The starting design was a 64-residue minibinder set against an N-acetyltransferase domain-containing protein.

Target sequence: MIKFISADDVLPLRNTILREGRLTLDECRFKGDDGESAFHLGYYAGDELVCVASFHLQQHPEFEGAGYQLRGMATAATYQGKGIGNQLVNFAIVYMRGQKVNYVWCNARKVAAKFYASLGFEIISEEFDIPGIGPHYVMYLKIQ

Starting binder: MSDYSDAELERMAEAFFASLDDPDADEAYLSILEILERAGTPRAKELLRRVVDRYANQTGYDDF

Predicted starting complex, target first:
């Protein structure tokens, strides 16, 4: 079951999945998590929150119109590879279409590019490296 | 061949964390990253992981 959740609710999975538990929960906050139009989604398997993603209203410099940046996509290890992330992002796309949003984008790590491509995101940049973090693409999905 | 003790590296990392919202955070990140990578001690490696994580969280370059 997919629900809108709080900025606080995403923090445990962000830490566990994206940061290997290295941070405090508060340190897992992203700049913009509390932004006026920011929203967060969670996928529940029963009572267990097993997938999260966050969406910040943030125009990409190269595009026109209303755009959201997708950040912090994280799925619990035992639930990965089951299409749960796909369901969460598709729900977000339907929601954003109803809000007259024009696109969603992310700074996708290269290792995640196939996941986002499977959702219909397109690579729109050359590969770029962030020292210490690794290679990335900007990936983009037009909301029609 | 680190020019800095582990204690000095810890103080540098704390200063970086306090400055994450500053306009020169990108330059500070590259500087502390180079220092920690060069040092290579077990403590420097631990600090490096935290520095990278905190920077990624603030800048949006670590979306899955």
């Amino acid at each position: 079951m997919i629900k809108f959740i709080s900025a606080d609710d995403v923090l445990p999975l962000r830490n566990t999945i994206l940061r290997e538990g290295r941070l405090t929960l508060d340190e897992c906050r992203f700049k913009g998590d509390d932004g006026e139009s920011a929203f967060h989604l969670g996928y529940y398997a029963g009572d267990e929150l097993v997938c999260v993603a966050s969406f910040h209203l943030q125009q990409h410099p190269e595009f026109e119109g209303a755009g959201y940046q997708l950040r912090g996509m994280a799925t619990a290890a035992t639930y990965q590879g089951k299409g749960i992330g796909n369901q969460l992002v598709n729900f977000a796309i339907v929601y954003m279409r109803g809000q007259k949003v024009n696109y969603v984008w992310c700074n996708a790590r290269k290792v995640a590019a196939k996941f986002y491509a499977s959702l219909g995101f397109e690579i729109i940049s050359e590969e770029f490296d962030i020292p210490g973090i690794g290679p990335h693409y900007v990936m983009y999905l037009k909301i029609q | 061949m680190s020019d800095y003790s582990d204690a000095e590296l810890e103080r540098m990392a704390e200063a970086f964390f306090a400055s994450l919202d500053d306009p020169d955070a990108d330059e500070a990140y590259l500087s502390i990253l180079e220092i920690l990578e060069r040092a290579g001690t077990p403590r420097a490696k631990e600090l490096l992981r935290r520095v990278v994580d905190r920077y990624a969280n603030q800048t949006g370059y670590d979306d899955f």

All structures and effects described here are predictions from a structural model, plausible but untested by experiment.

The binder's third helix lay along target Arg19, Arg22, Leu23 and Glu27, while its second helix leaned on target Pro131. Its tail, residues 60 to 64, reached target Arg71, Asn107 and Tyr116. This design was the first lead, and every mutation was made in the binder.

## Mutant 1

Aspartate 21 to proline changed a loop residue that grazed target Lys31. Aspartate 53 to glutamate lengthened a third-helix residue that lay against target Arg19 and Leu23 and formed a salt bridge with Arg22. Predicted binding was about the same, and the lead stayed. Glu53 kept the salt bridge but left Leu23, suggesting that a longer acid was tolerable here.

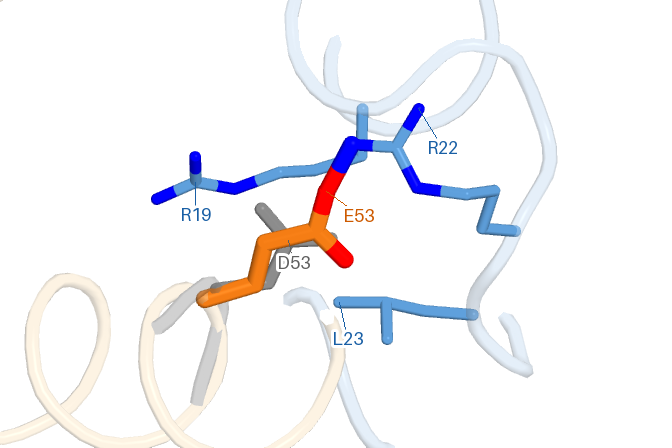
Aspartate 53 to glutamate, with the old side chain gray, the new one orange, and target Arg19, Arg22 and Leu23 blue. The close-ups each come from a single predicted structure, whose polar contacts are dashed; the text counts only contacts that most of the models share.

## Mutant 2

In the third helix, arginine 49 to alanine shortened a neighbor of target Arg22, and arginine 54 to proline replaced a residue that touched target Leu23 and paired with Glu27. The mutant was predicted to bind far worse and could not be placed reliably. Proline probably disrupted the helix, though its effect was not isolated.

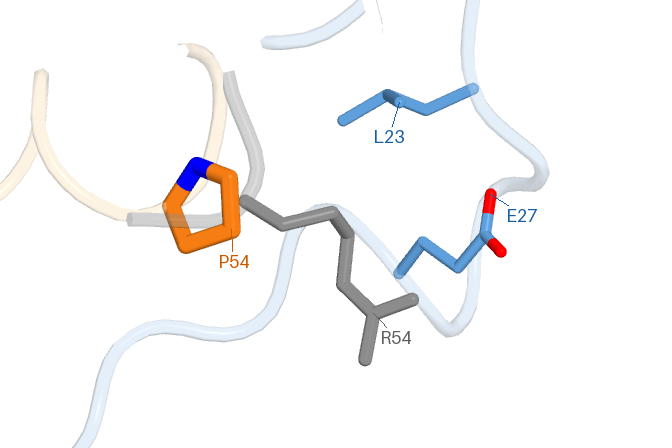
Arginine 54 to proline, laid onto the earlier design's pose beside target Leu23 and Glu27.

## Mutant 3

Methionine 12 to glutamine altered a first-helix position with no lasting target contact, and valine 52 to isoleucine enlarged a third-helix residue resting on target Gly132 and Ile133. Predicted to bind better, this became the current lead. Ile52 kept the same partners and perhaps fitted them more snugly, though Gln12 might have helped indirectly.

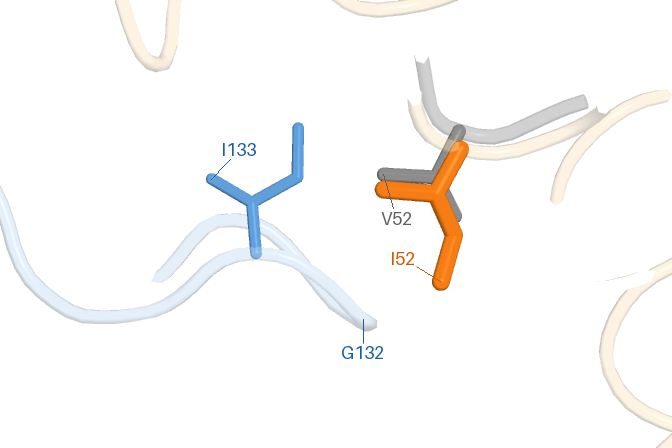
Valine 52 to isoleucine beside target Gly132 and Ile133.

## Mutant 4

Isoleucine 52 to leucine reshaped the side chain on target Gly132 and Ile133, while aspartate 53 to glutamate again lengthened the partner of target Arg22. The prediction was for far worse binding, with no dependable placement. Since Glu53 had been tolerated earlier, leucine's different branching, or the combination, was the likelier cause.

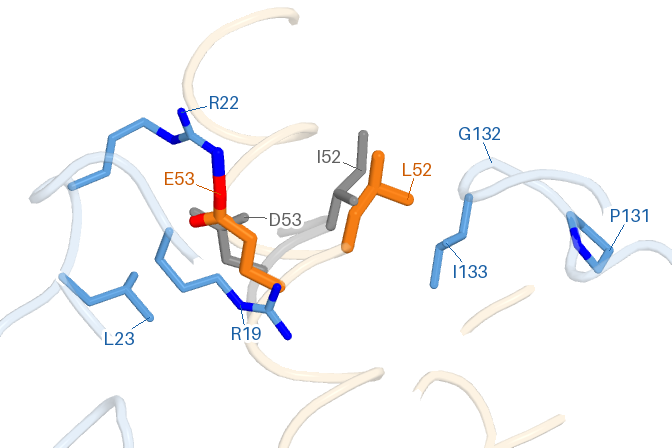
Isoleucine 52 to leucine and aspartate 53 to glutamate near target Arg19, Arg22, Gly132 and Ile133.

## Mutant 5

The tail received tyrosine 61 to valine and aspartate 63 to isoleucine. Tyr61 had lain against target Asn107, Phe128, Ile130 and His136, while Asp63 had paired with target Arg71 and hydrogen-bonded to the Gly72 backbone. This mutant was predicted to bind worse. Val61 no longer reached Asn107 or Phe128, and Ile63 shifted to target Leu18 and Arg19. Losing either the broad ring or the charge could explain the decline.

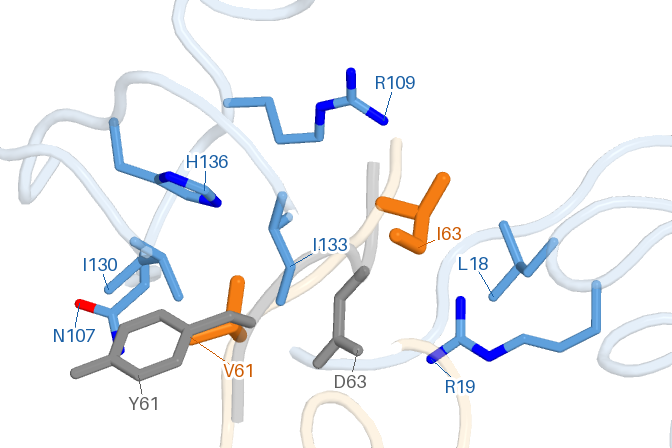
Tyrosine 61 to valine and aspartate 63 to isoleucine among target Leu18, Arg19, Asn107, Ile130 and His136.

## Mutant 6

Tyrosine 29 to methionine replaced a second-helix residue hydrogen-bonded to the backbone of target Pro131. With it came arginine 49 to threonine, beside target Arg22, and phenylalanine 64 to methionine, against target Met73, Ala112, Phe115 and Tyr116. Predicted binding was far worse. Thr49 still met Arg22, but both methionines only brushed the target, so two separate patches may have loosened together.

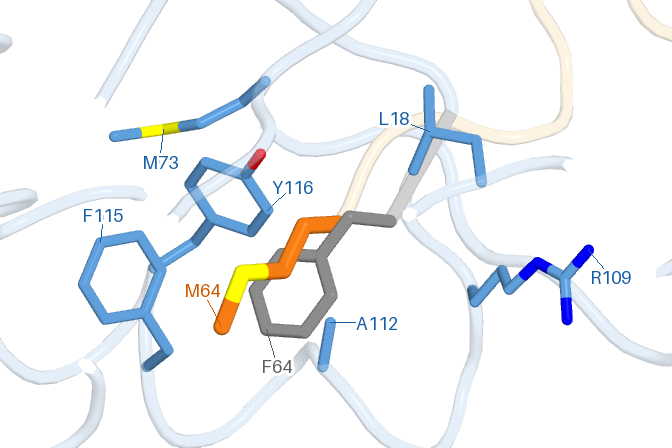
Phenylalanine 64 to methionine near target Met73, Ala112, Phe115 and Tyr116.

## Mutant 7

Arginine 49 to tyrosine removed a positive charge next to target Arg22, and isoleucine 52 to tyrosine brought a ring to target Gly132 and Ile133. The mutant was predicted to bind about as well as the current lead and was not kept. Both tyrosines retained those partners. Binder Asp53 gained a salt bridge to target Arg19 while binder Tyr61 lost much of its packing, so gains and losses may have cancelled.

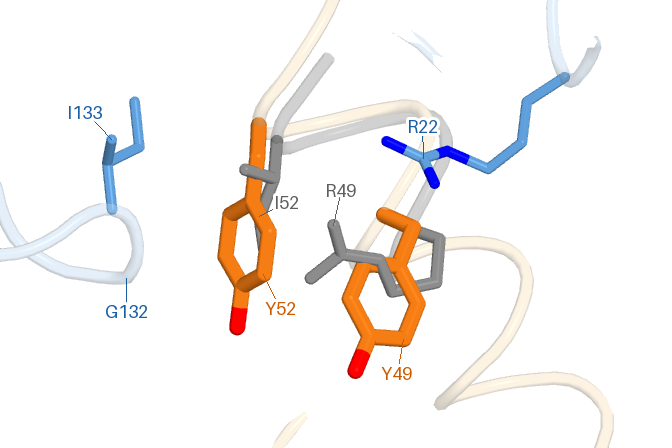
Arginine 49 and isoleucine 52, each changed to tyrosine, beside target Arg22, Gly132 and Ile133.

## Mutant 8

Aspartate 53 to arginine reversed the charge facing target Arg22, and phenylalanine 64 to valine shrank the residue on target Met73 and Tyr116. Far worse binding was predicted. Arg53 paired with target Glu20 but sat close to Arg22, making repulsion a plausible cause. Val64 moved toward target Leu70 and Cys106, and its share of the effect was unclear.

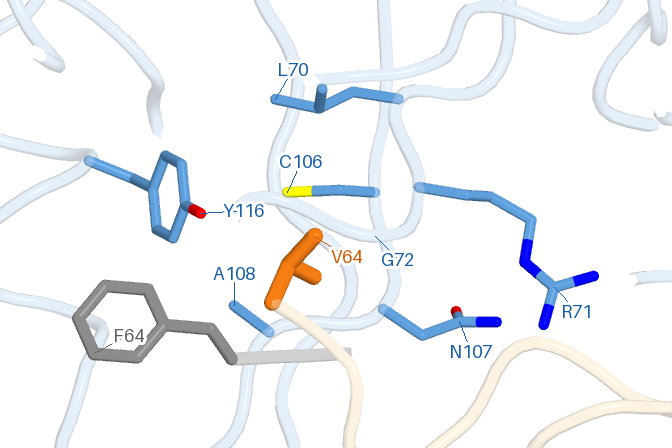
Phenylalanine 64 to valine near target Leu70, Cys106 and Tyr116.

## Mutant 9

Tyrosine 29 to arginine, arginine 49 to glutamine and aspartate 63 to asparagine changed the partners of target Pro131, Arg22 and Arg71, respectively. The mutant was predicted to bind far worse, and no trustworthy arrangement emerged. Losing the salt bridge to Arg71 may have mattered, but the mutations could not be separated.

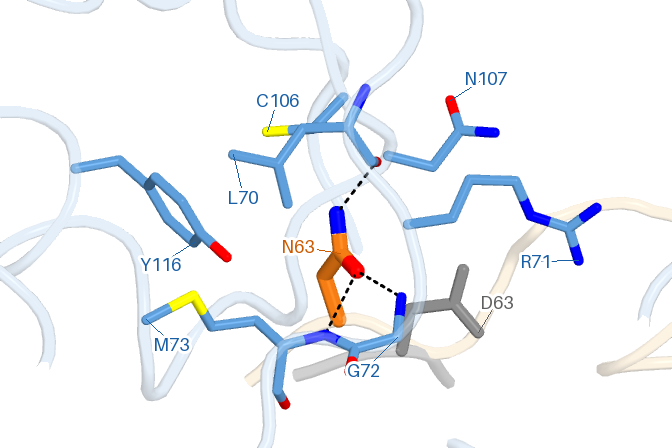
Aspartate 63 to asparagine with target Arg71, Gly72 and Met73.

## Mutant 10

Glutamate 10 to aspartate lay outside the interface, glutamine 58 to alanine trimmed a residue skimming target Lys31, and phenylalanine 64 to alanine removed the ring on target Met73, Ala112, Phe115 and Tyr116. Predicted binding was better, and all three entered the current lead. Ala64 tucked against target Cys106 and Tyr116, and the backbones of binder residues 63 and 64 hydrogen-bonded to those of target Gly72 and Arg109. A small terminal residue may have let the tail settle closer.

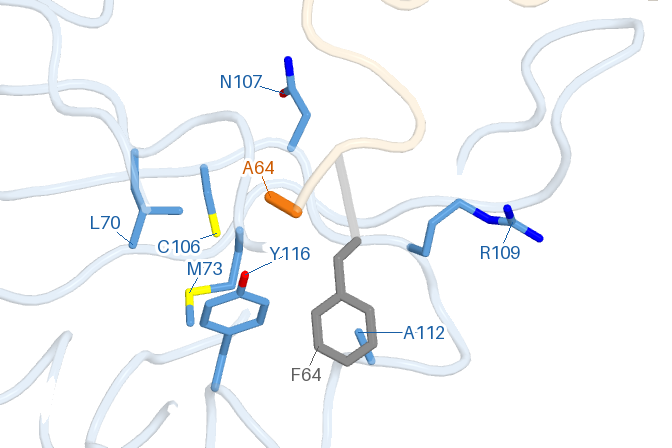
Phenylalanine 64 to alanine among target Met73, Cys106, Arg109 and Tyr116.

## Mutant 11

Leucine 30 to proline changed a second-helix residue resting on target Pro131, alongside aspartate 53 to glutamate opposite target Arg22. This pair was predicted to bind far worse. Glu53 kept its salt bridge, but Pro30 made no lasting contact and binder Tyr61 lost packing. Proline, which cannot donate a backbone hydrogen bond, probably distorted the helix.

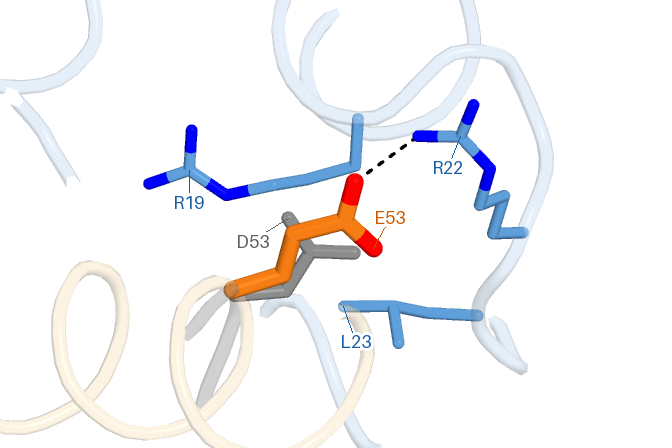
Aspartate 53 to glutamate beside target Arg19, Arg22 and Leu23.

## Mutant 12

Aspartate 53 to phenylalanine removed the acid paired with target Arg22. Tyrosine 55 to phenylalanine and alanine 58 to leucine changed marginal contacts, the former with target Ile130 and Ile133, the latter with target Arg71. Worse binding was predicted. Positions 55 and 58 stayed peripheral, while Phe53 spread over target Arg19, Glu20, Arg22 and Leu23, apparently a poor exchange for its salt bridge.

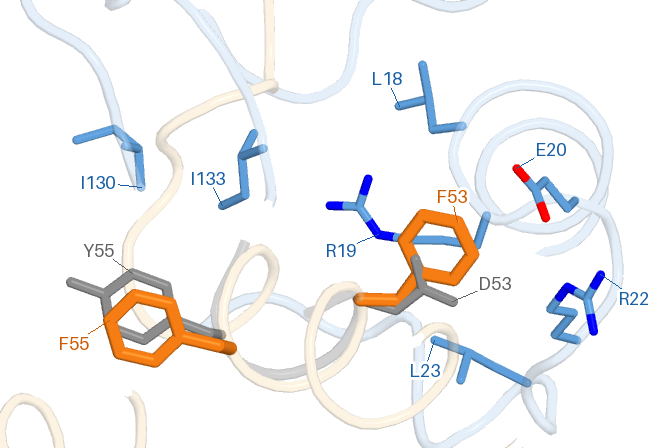
Aspartate 53 and tyrosine 55, each changed to phenylalanine, near target Arg19, Arg22, Ile130 and Ile133.

## Mutant 13

Aspartate 22 to glutamate, in a loop, and alanine 25 to methionine, in the second helix, changed residues with no persistent target contact. The mutant was predicted to bind better and became the current lead. Neither new residue engaged the target, so the contacts did not explain the gain.

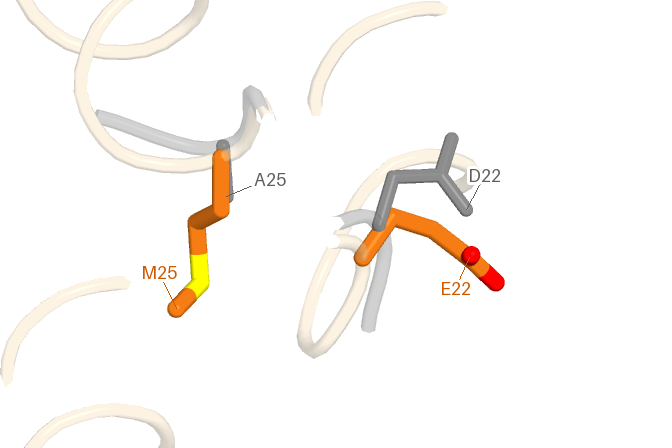
Aspartate 22 to glutamate and alanine 25 to methionine, with no target residue near enough to draw.

## Mutant 14

Arginine 50 to leucine replaced a third-helix residue that paired with target Glu27 and hydrogen-bonded to the Arg22 backbone. Aspartate 62 to asparagine neutralized a tail residue paired with target Arg19. Predicted binding was better, and both were carried forward. Leu50 rested against Arg22, Asn62 kept its backbone hydrogen bonds to target Arg19 and His136, and the tail gained hydrogen bonds to target Asn107 and Gly72. Salt bridges carry a cost in shedding water, which may be why these two were dispensable.

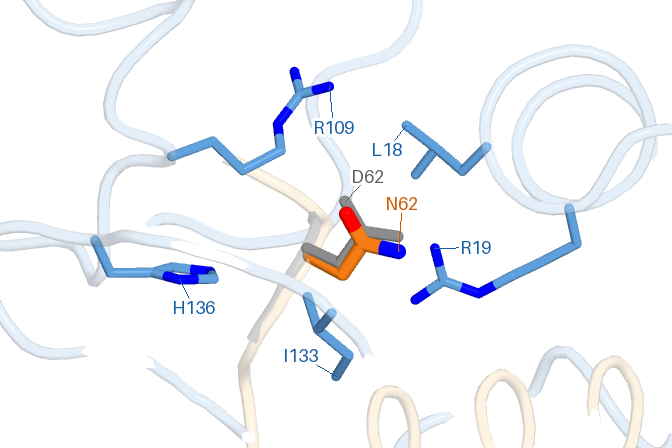
Aspartate 62 to asparagine among target Arg19, Ile133 and His136.

## Mutant 15

Glycine 60 to methionine added a side chain where the binder's backbone bonded to target Asn107. Aspartate 63 to glutamine altered a residue held by target Phe30, Arg71, Gly72 and Met73. The result was predicted to bind far worse. Met60 kept its bond and reached the target's Gln58, but Gln63 made only faint contacts. Losing the acid's network, or glycine's flexibility, probably unseated the tail.

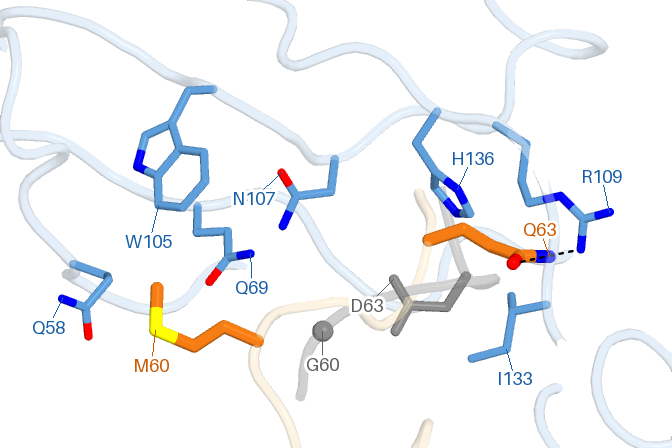
Glycine 60 to methionine and aspartate 63 to glutamine near target Gln58, Gln69, Asn107 and Arg109.

## Mutant 16

Leucine 33 to methionine changed a second-helix contact with target Pro131, and alanine 56 to glutamine enlarged a third-helix residue lightly touching target Arg19, Arg71 and Ile133. Predicted binding was far worse. Met33 only grazed Pro131, Gln56 lay against Arg19 and Ile133, and binder Gly60 lost its bond to target Asn107. The added bulk may have displaced the tail.

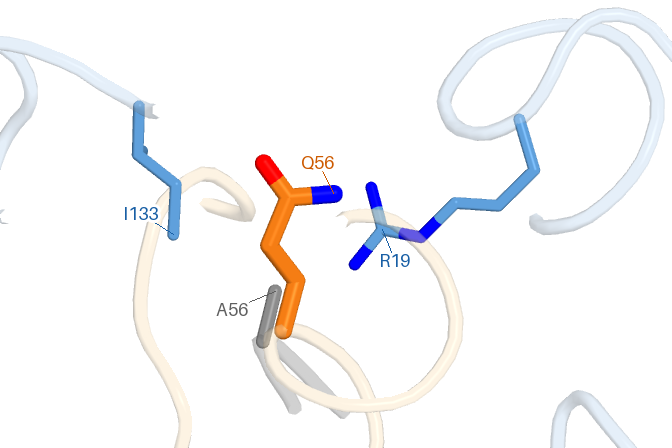
Alanine 56 to glutamine beside target Arg19 and Ile133.

## What the target wanted

The best design was mutant 14, which also carried the mutations of mutants 3, 10 and 13. It was predicted to bind far better than the start, with a confidently modelled interface.

Final binder: MSDYSDAELDRQAEAFFASLDEPDMDEAYLSILEILERAGTPRAKELLRLVIDRYANATGYNDA

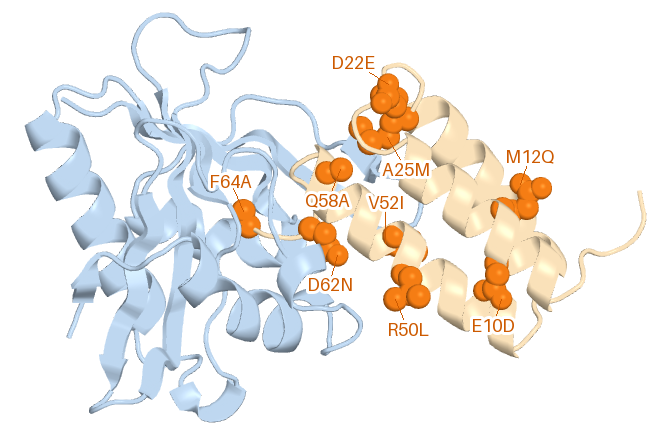
The final complex, with the target pale blue, the binder pale orange, and side chains that differ from the start as orange spheres.

On the binder's helices, the predictions favored Tyr29, Leu30 and Leu33 around target Pro131, isoleucine at 52 against target Gly132 and Ile133, and both leucine at 50 and an acid at 53 beside target Arg22. Binder Arg54 retained its salt bridge to target Glu27, and binder Asn57, never mutated, hydrogen-bonded to target Arg19, Glu27 and Arg71.

In the tail, they favored glycine at 60, an aromatic ring at 61, asparagine at 62, aspartate at 63 facing target Arg71, and alanine at 64, with the backbone supplying many of the hydrogen bonds.

They disfavored proline within the contacting helices, a positive or hydrophobic residue at 53, added bulk at 56, and replacement of Tyr29 or Asp63. Because mutations always came in groups, each preference remained an inference from combined changes.